Side-chain substitutions in a minibinder against a cupin

The target was a cupin from Actinomycetes, with this sequence: MPSVESALLKALDEARVSAKGRSAAILVHDGPLRQTVIGLRSGQVLAEHNSPPAASLYVLRGRVRVTGQDQSDVSAGEIVALTHVRHGVEALEDSVFLLTTVTSQAGDSHGGGPQERPHE

The starting minibinder had this sequence: MSVAETRAELRRQVDRIIRRNVRLFLAFVAANPGLSNREVYEEMHDAVGVIDREVAALAVDTDGEMWHVIYYANEQIDKAVQRLSRRFARR

Predicted complex (target, then binder):
């Protein structure tokens, strides 16, 4: 069973020794759900990109700046949604985050069905 | 090379990674007709693991286009797995 702590330490170590200053490893893949551990050495930048249908970024260590329409700094223990916005990431220090994504599905529009209405 | 051309080439590289490993998986299953459904599923998961590692290597090597590789690959891997799952569910 994968450990988040061991994945964190491996991603950090790999990012630090990598010539490019980056690491990535999938931790969970379960149908449309993917969780990827990404390590970035301080100063590394991931260019802005459109979002998948749903995504979040949970910082496990360090601090990153999420860029795009708005800019926010996300520290260890904090999580932000990336859904529906262009986003880029800059590592403000050696950082590791857990990227959670959901892929597109055929007929993938099941938000807010009738049974989910708050006032029956 | 433009961003659009770079991304198109990265997408082709992801497609090649997926095609190669799916072909290897299918060849293995064909060579082992006695595998149970559980064993086929386990081999499929192993093949996806290889794809994940090769995609990650590509993603970390690109100049700032890591998101493009990851997001594109996630979609294509999911489509490939869905197609494979349907294929073996009809056995």
């Amino acid at each position: 069973m994968p450990s988040v702590e061991s994945a964190l330490l491996k991603a950090l170590d790999e990012a630090r020794v990598s010539a490019k200053g980056r690491s990535a490893a999938i931790l969970v893949h379960d149908g449309p759900l993917r969780q990827t551990v990404i390590g970035l050495r301080s100063g590394q930048v991931l260019a802005e990109h459109n979002s998948p249908p749903a995504a979040s970024l949970y910082v496990l260590r360090g601090r990153v700046r999420v860029t795009g329409q708005d800019q926010s700094d996300v520290s260890a223990g904090e999580i932000v949604a990336l859904t529906h916005v262009r986003h880029g990431v800059e590592a403000l220090e050696d950082s590791v985050f857990l990227l959670t994504t959901v892929t597109s599905q055929a007929g993938d529009s099941h938000g807010g069905g009738p049974q989910e209405r708050p006032h029956e | 090379m433009s961003v659009a051309e770079t991304r198109a080439e990265l997408r082709r590289q992801v497609d090649r990674i997926i095609r190669r490993n799916v072909r290897l998986f299918l060849a293995f299953v064909a060579a082992n007709p006695g595998l149970s459904n559980r064993e086929v599923y386990e081999e499929m998961h192993d093949a996806v693991g290889v794809i994940d590692r090769e995609v990650a290597a590509l993603a970390v090597d690109t100049d700032g286009e890591m998101w493009h590789v990851i997001y594109y690959a996630n979609e294509q891997i999911d489509k490939a797995v869905q197609r494979l799952s349907r294929r073996f569910a009809r056995r």

Every statement about binding here comes from a computed assessment of a predicted structure, and nothing was measured.

The first candidate, the p.Asp78Trp variant of the binder, was predicted to keep its affinity. On helix 3, Asp78 had hydrogen-bonded to target Thr103 and Gln105. Tryptophan lay against target Gly31 and Pro32 instead, so new packing may have compensated for the lost bonds. The starting design remained the current lead.

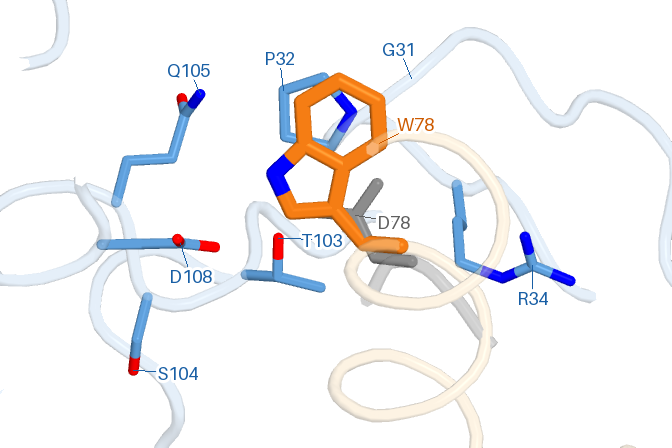
The p.Asp78Trp site, with the old side chain in gray, the new one in orange and target residues, including Gly31, Pro32, Thr103 and Gln105, in blue. Here and below, any dashes link polar atoms that lie close in one sampled model; a bond that most other predictions lack is treated as absent in the text.

After p.Glu75Asp, predicted affinity was unchanged. This helix 3 residue lost contact with target Thr103 but kept its hydrogen bonds to the backbone and side chain of target Ser104. Apparently the shorter acid still reached the partner that mattered. Glu75 stayed.

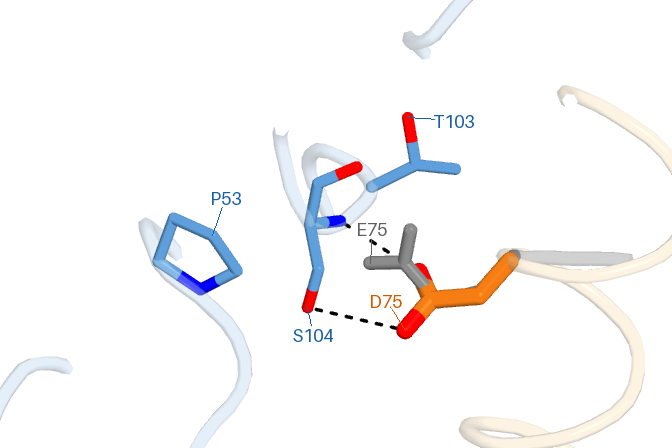
The p.Glu75Asp substitution beside target Pro53, Thr103 and Ser104.

Between p.Asp61Gln and the current lead, predicted binding was a tie. At the end of helix 2, either side chain only grazed target Lys20 and Arg22, which may be why removing the charge mattered little. The substitution was not kept.

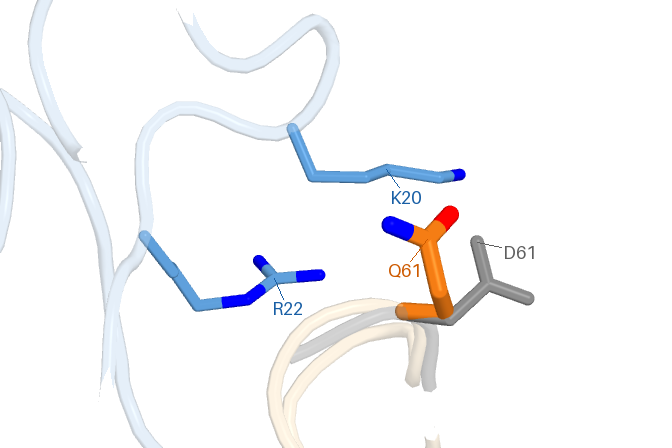
The p.Asp61Gln substitution with target Lys20 and Arg22.

The computed binding call for p.His68Thr was a gain. Histidine, on helix 3, had rested against target His49 and hydrogen-bonded to it, whereas threonine hardly reached it. Meanwhile, binder Asp52 settled against target His29, and binder Asn74 gained a backbone hydrogen bond with target Arg34. Perhaps the smaller side chain let the binder seat better overall. This candidate became the current lead.

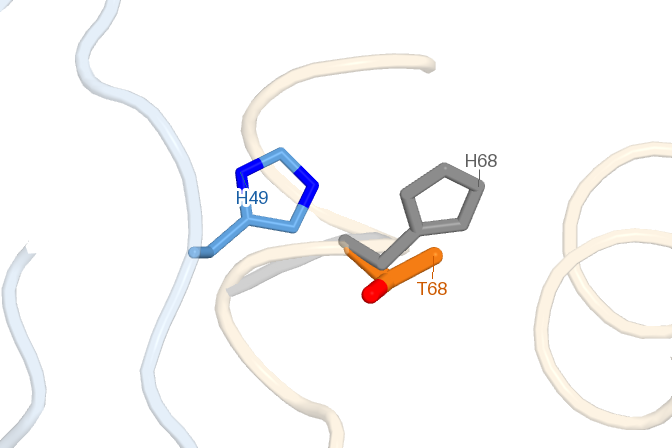
The p.His68Thr substitution next to target His49.

The p.Val60Asp candidate was predicted to bind far more loosely than the current lead. On helix 2, valine had covered target Arg22, Ser23 and Ala24, with a backbone hydrogen bond to that arginine. Aspartate gave no reliable model of the complex, so we can only infer that burying a charge against this strand was costly. It was dropped.

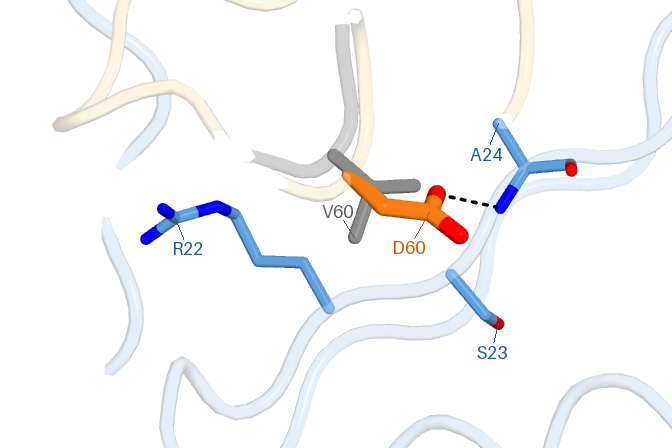
The p.Val60Asp site with target Arg22, Ser23 and Ala24.

With p.Glu75Gln, the modelled association seemed to deteriorate. Glutamate had touched target Thr103 and hydrogen-bonded to target Ser104, while glutamine merely brushed the threonine. The two are similar in size, but a carboxylate is a stronger hydrogen-bond acceptor than an amide, which could explain the difference. Glu75 was retained.

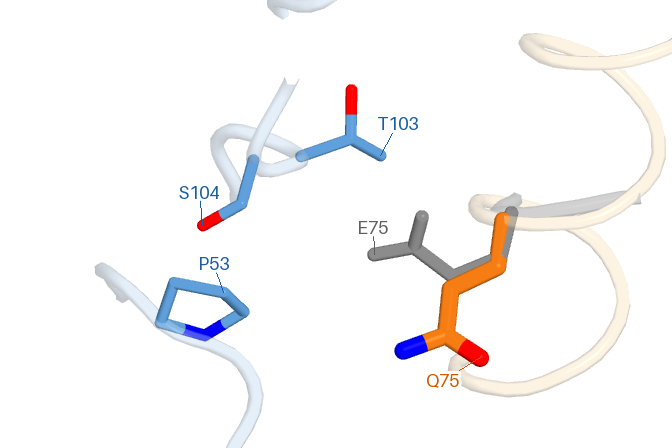
The p.Glu75Gln substitution near target Pro53, Thr103 and Ser104.

The p.Thr68Gly variant lost predicted affinity. Neither residue made much contact with target His49, but elsewhere binder Arg7 lost its hydrogen bond to the backbone of target Glu48. Binder Asp52 also left target His29 for a salt bridge with target Arg34, and binder His45 took over at His29. Glycine may have loosened helix 3 and shifted the fit. Thr68 stayed.

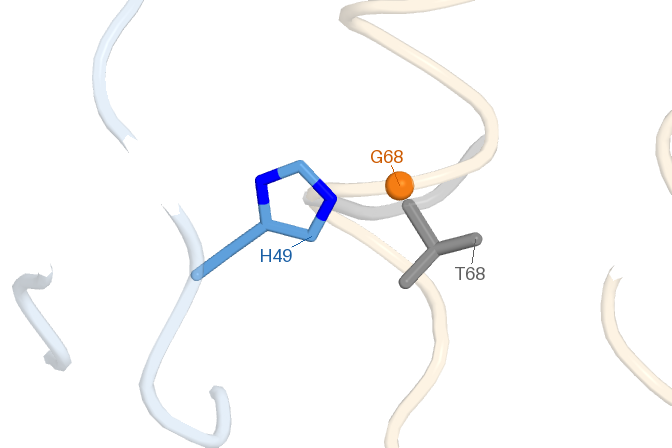
The p.Thr68Gly substitution next to target His49.

Predicted affinity after p.Tyr71Ser was greatly reduced. From helix 3, the tyrosine had nestled among target His49, Pro52, His87 and Thr101, hydrogen-bonding to His87. The serine variant could not be placed with confidence. Serine keeps a hydroxyl, but presumably lacked both the reach and the ring to fill this site. Tyr71 was kept.

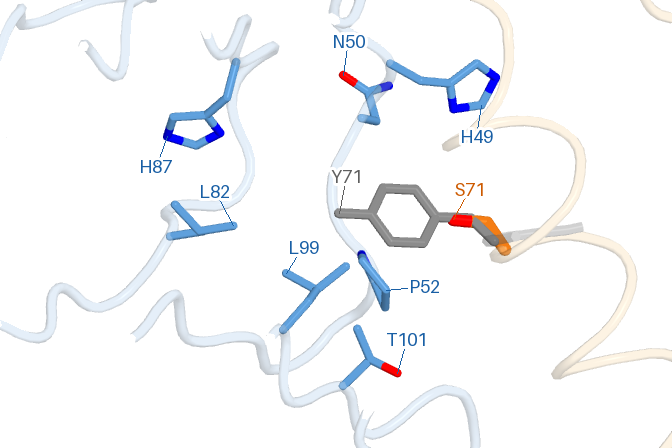
The p.Tyr71Ser site among target His49, Pro52, His87 and Thr101.

Comparing p.Val60Ala with the current lead, the predicted advantage went to the variant. Alanine preserved the backbone hydrogen bond to target Arg22 and the contact with target Ser23, while giving up the rest of valine's packing. New hydrogen bonds joined the backbone of binder Asp61 to target Arg22, and binder Trp67 to the backbone of target Ala47. A small, uncharged residue probably allowed a closer approach. Ala60 joined Thr68 in the current lead.

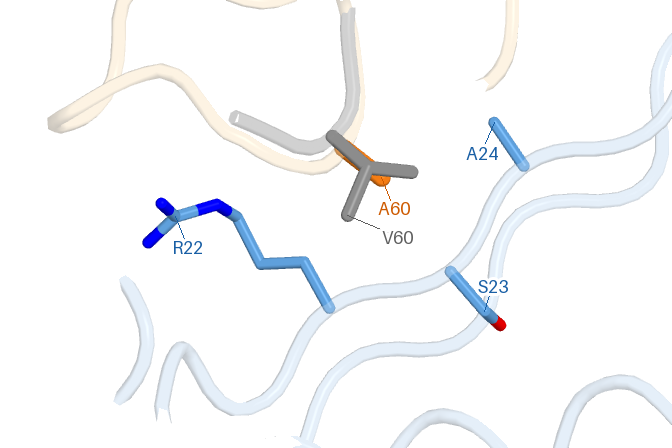
The p.Val60Ala substitution alongside target Arg22, Ser23 and Ala24.

For p.Asp78Val, the computed binding call was a large loss. In the current lead, Asp78 formed a salt bridge with target Arg34 and a hydrogen bond to target Thr103. Valine simply leaned on the threonine, and binder Asp61 and Asn74 lost backbone hydrogen bonds. Tryptophan had been tolerated here, though in an earlier design, so perhaps valine removed the polar links without reaching anything to replace them. Asp78 stayed.

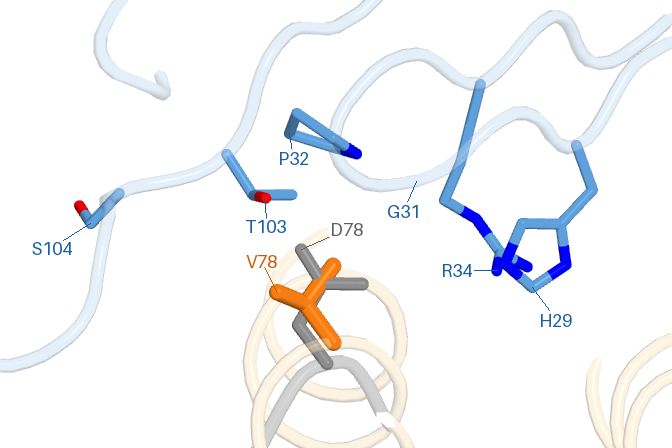
The p.Asp78Val substitution with target Gly31, Pro32, Arg34 and Thr103.

Tried again, now alongside Ala60, p.Glu75Gln was expected to bind more loosely than the current lead. The hydrogen bonds to target Ser104 disappeared once more, leaving glutamine skimming that loop. A new contact between binder Ile70 and target Leu99 apparently did not compensate, and the candidate was set aside.

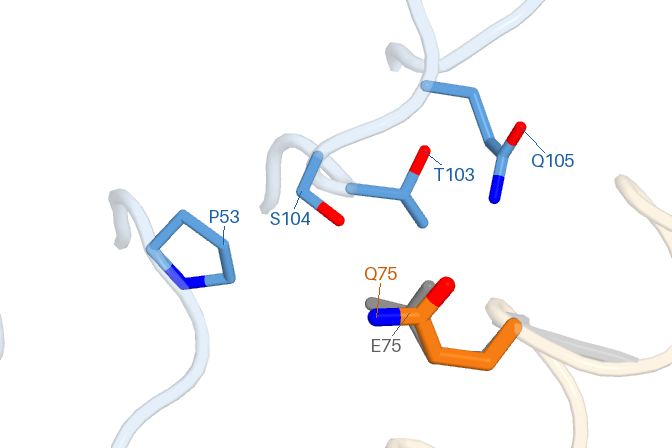
The p.Glu75Gln substitution near target Pro53, Thr103, Ser104 and Gln105.

With p.Asn74Leu, the predicted association seemed to weaken. On helix 3, leucine kept asparagine's backbone hydrogen bond and contact with target Arg34, and added packing against target Thr101 and Thr103. However, it could not make the side-chain hydrogen bond to Thr101, and binder Asp61 and Trp67 lost their recently gained bonds. The polar amide seemed to suit this spot better, and Asn74 remained.

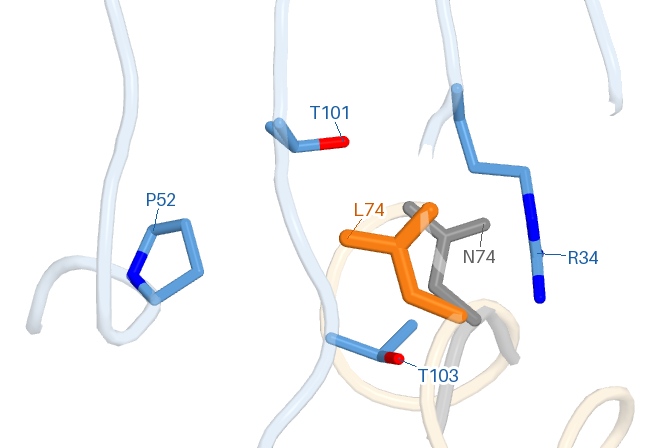
The p.Asn74Leu substitution among target Arg34, Pro52, Thr101 and Thr103.

The p.Ser85Val variant kept its predicted affinity. Toward the end of helix 3, neither serine nor valine had a consistent contact with the target, so there was probably little to gain or lose. The current lead stood.

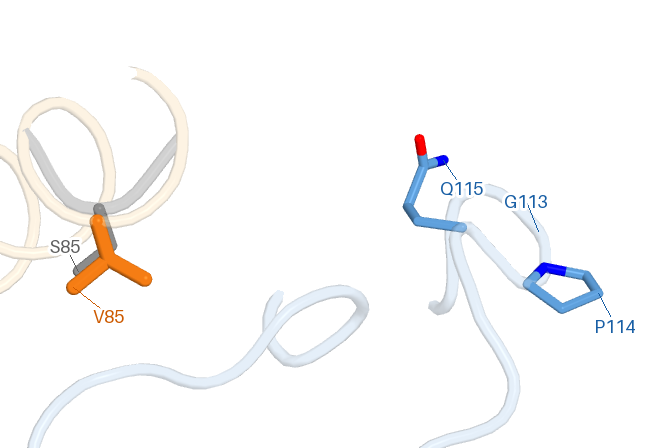
The p.Ser85Val site with target Gly113, Pro114 and Gln115.

Modelled affinity after p.Asp52Leu was reduced. On helix 2, aspartate had lain against target Ile26 and His29 and hydrogen-bonded to the histidine. Leucine kept the packing and reached target Arg34, but lost that bond, while binder Asn74 lost its hold on the same arginine. The added hydrophobic contact apparently did not repay the polar losses, and Asp52 was retained.

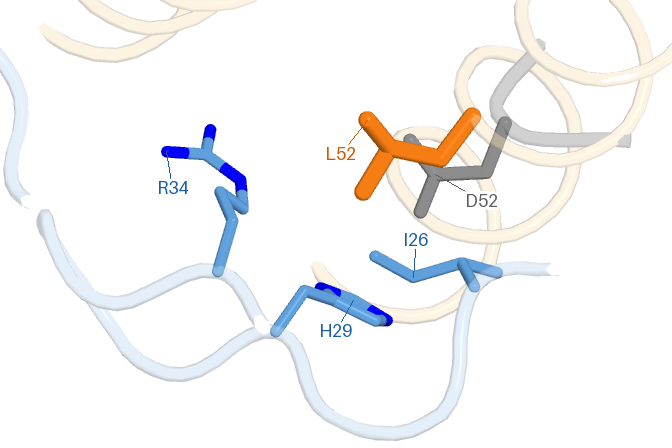
The p.Asp52Leu substitution beside target Ile26, His29 and Arg34.

When p.Trp67Phe was set against the current lead, predicted binding favored the variant. From helix 3, tryptophan had occupied a pocket of target Leu46, His49, His87, Val89, Phe97 and Leu99. Phenylalanine gave up target Phe97 and the hydrogen bonds to the backbone of target Ala47 and His87, but kept the other contacts and added target Gly88. Binder Tyr71 also reached target Leu99, suggesting that the smaller ring let both aromatics fit better. Phe67 was carried forward.

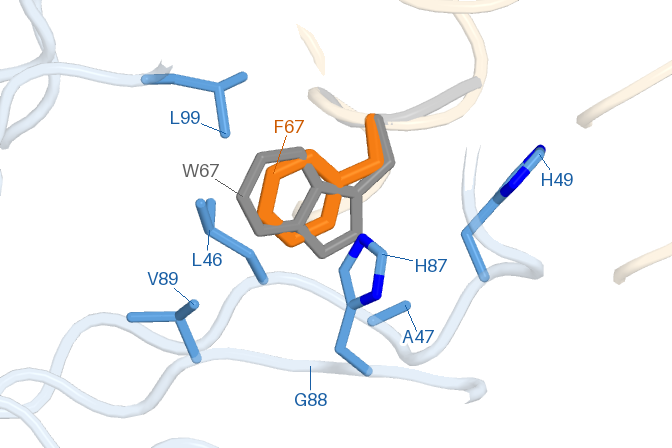
The p.Trp67Phe substitution among target Leu46, His49, His87, Gly88, Val89 and Leu99.

The computed binding call for p.Val48Arg was no change. Valine, on helix 2, had scarcely met target His29, whereas arginine lay against it and hydrogen-bonded to its backbone. The cost of ordering a long, flexible side chain may have cancelled the benefit. Val48 stayed.

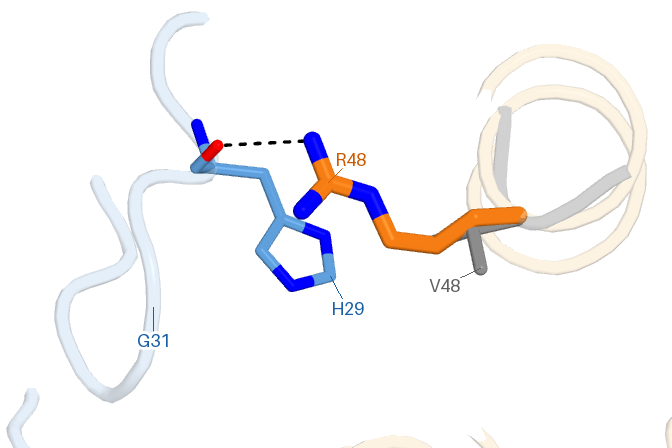
The p.Val48Arg substitution near target His29 and Gly31.

The p.Ile77Gln candidate was predicted to bind on par with the current lead. On helix 3, isoleucine had only grazed target His29 and Arg34. Glutamine hydrogen-bonded to that arginine, but binder Asn74 lost its bond to target Thr101, plausibly an even trade. The substitution was not adopted.

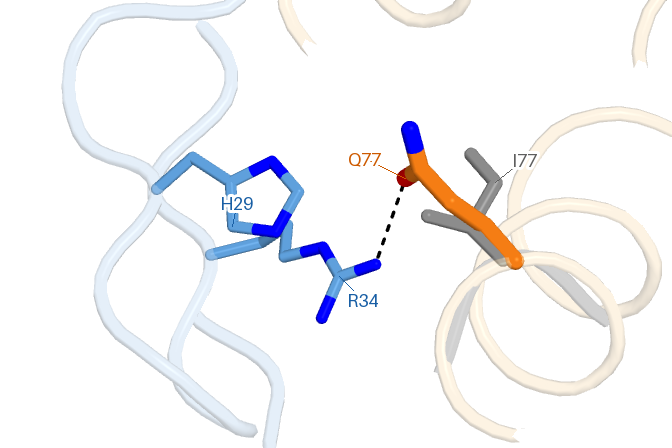
The p.Ile77Gln substitution beside target His29 and Arg34.

The best design overall carried p.Val60Ala + p.Trp67Phe + p.His68Thr. It had a confidently modelled interface and was predicted to bind far better than the start. Its sequence was: MSVAETRAELRRQVDRIIRRNVRLFLAFVAANPGLSNREVYEEMHDAVGVIDREVAALAADTDGEMFTVIYYANEQIDKAVQRLSRRFARR

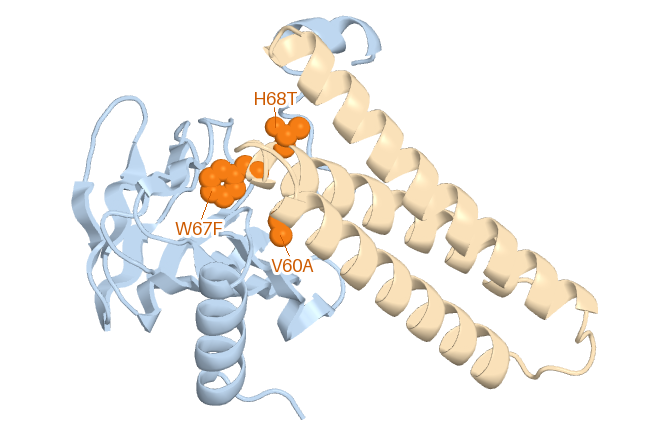
The whole final complex, with the target in pale blue, the binder in pale orange and the side chains that differ from the start as orange spheres.

So what did this target want from a binder? At the center, the predictions favored aromatic rings on helix 3: phenylalanine over tryptophan at binder position 67, in the pocket around target Leu46, Val89 and Leu99, and tyrosine at 71, against target Pro52 and His87. They preferred small, uncharged side chains at binder positions 60 and 68, namely alanine and threonine. Just beyond Ala60, the binder's backbone hydrogen-bonded to target Arg22 and Ala47.

Around that center, the predictions favored polar binder residues with specific target partners: Asp52 for His29, Asn74 for Thr101, an acid at 75 for Ser104, and Asp78 for Arg34 and Thr103, although tryptophan was tolerated there in the starting design. They argued against leucine at binder positions 52 or 74, aspartate at 60, glycine at 68, serine at 71, glutamine at 75 and valine at 78, and were indifferent to the substitutions tried at 48, 61, 77 and 85. Every predicted gain came from modestly trimming a side chain while keeping the aromatic center and its polar neighbors in place.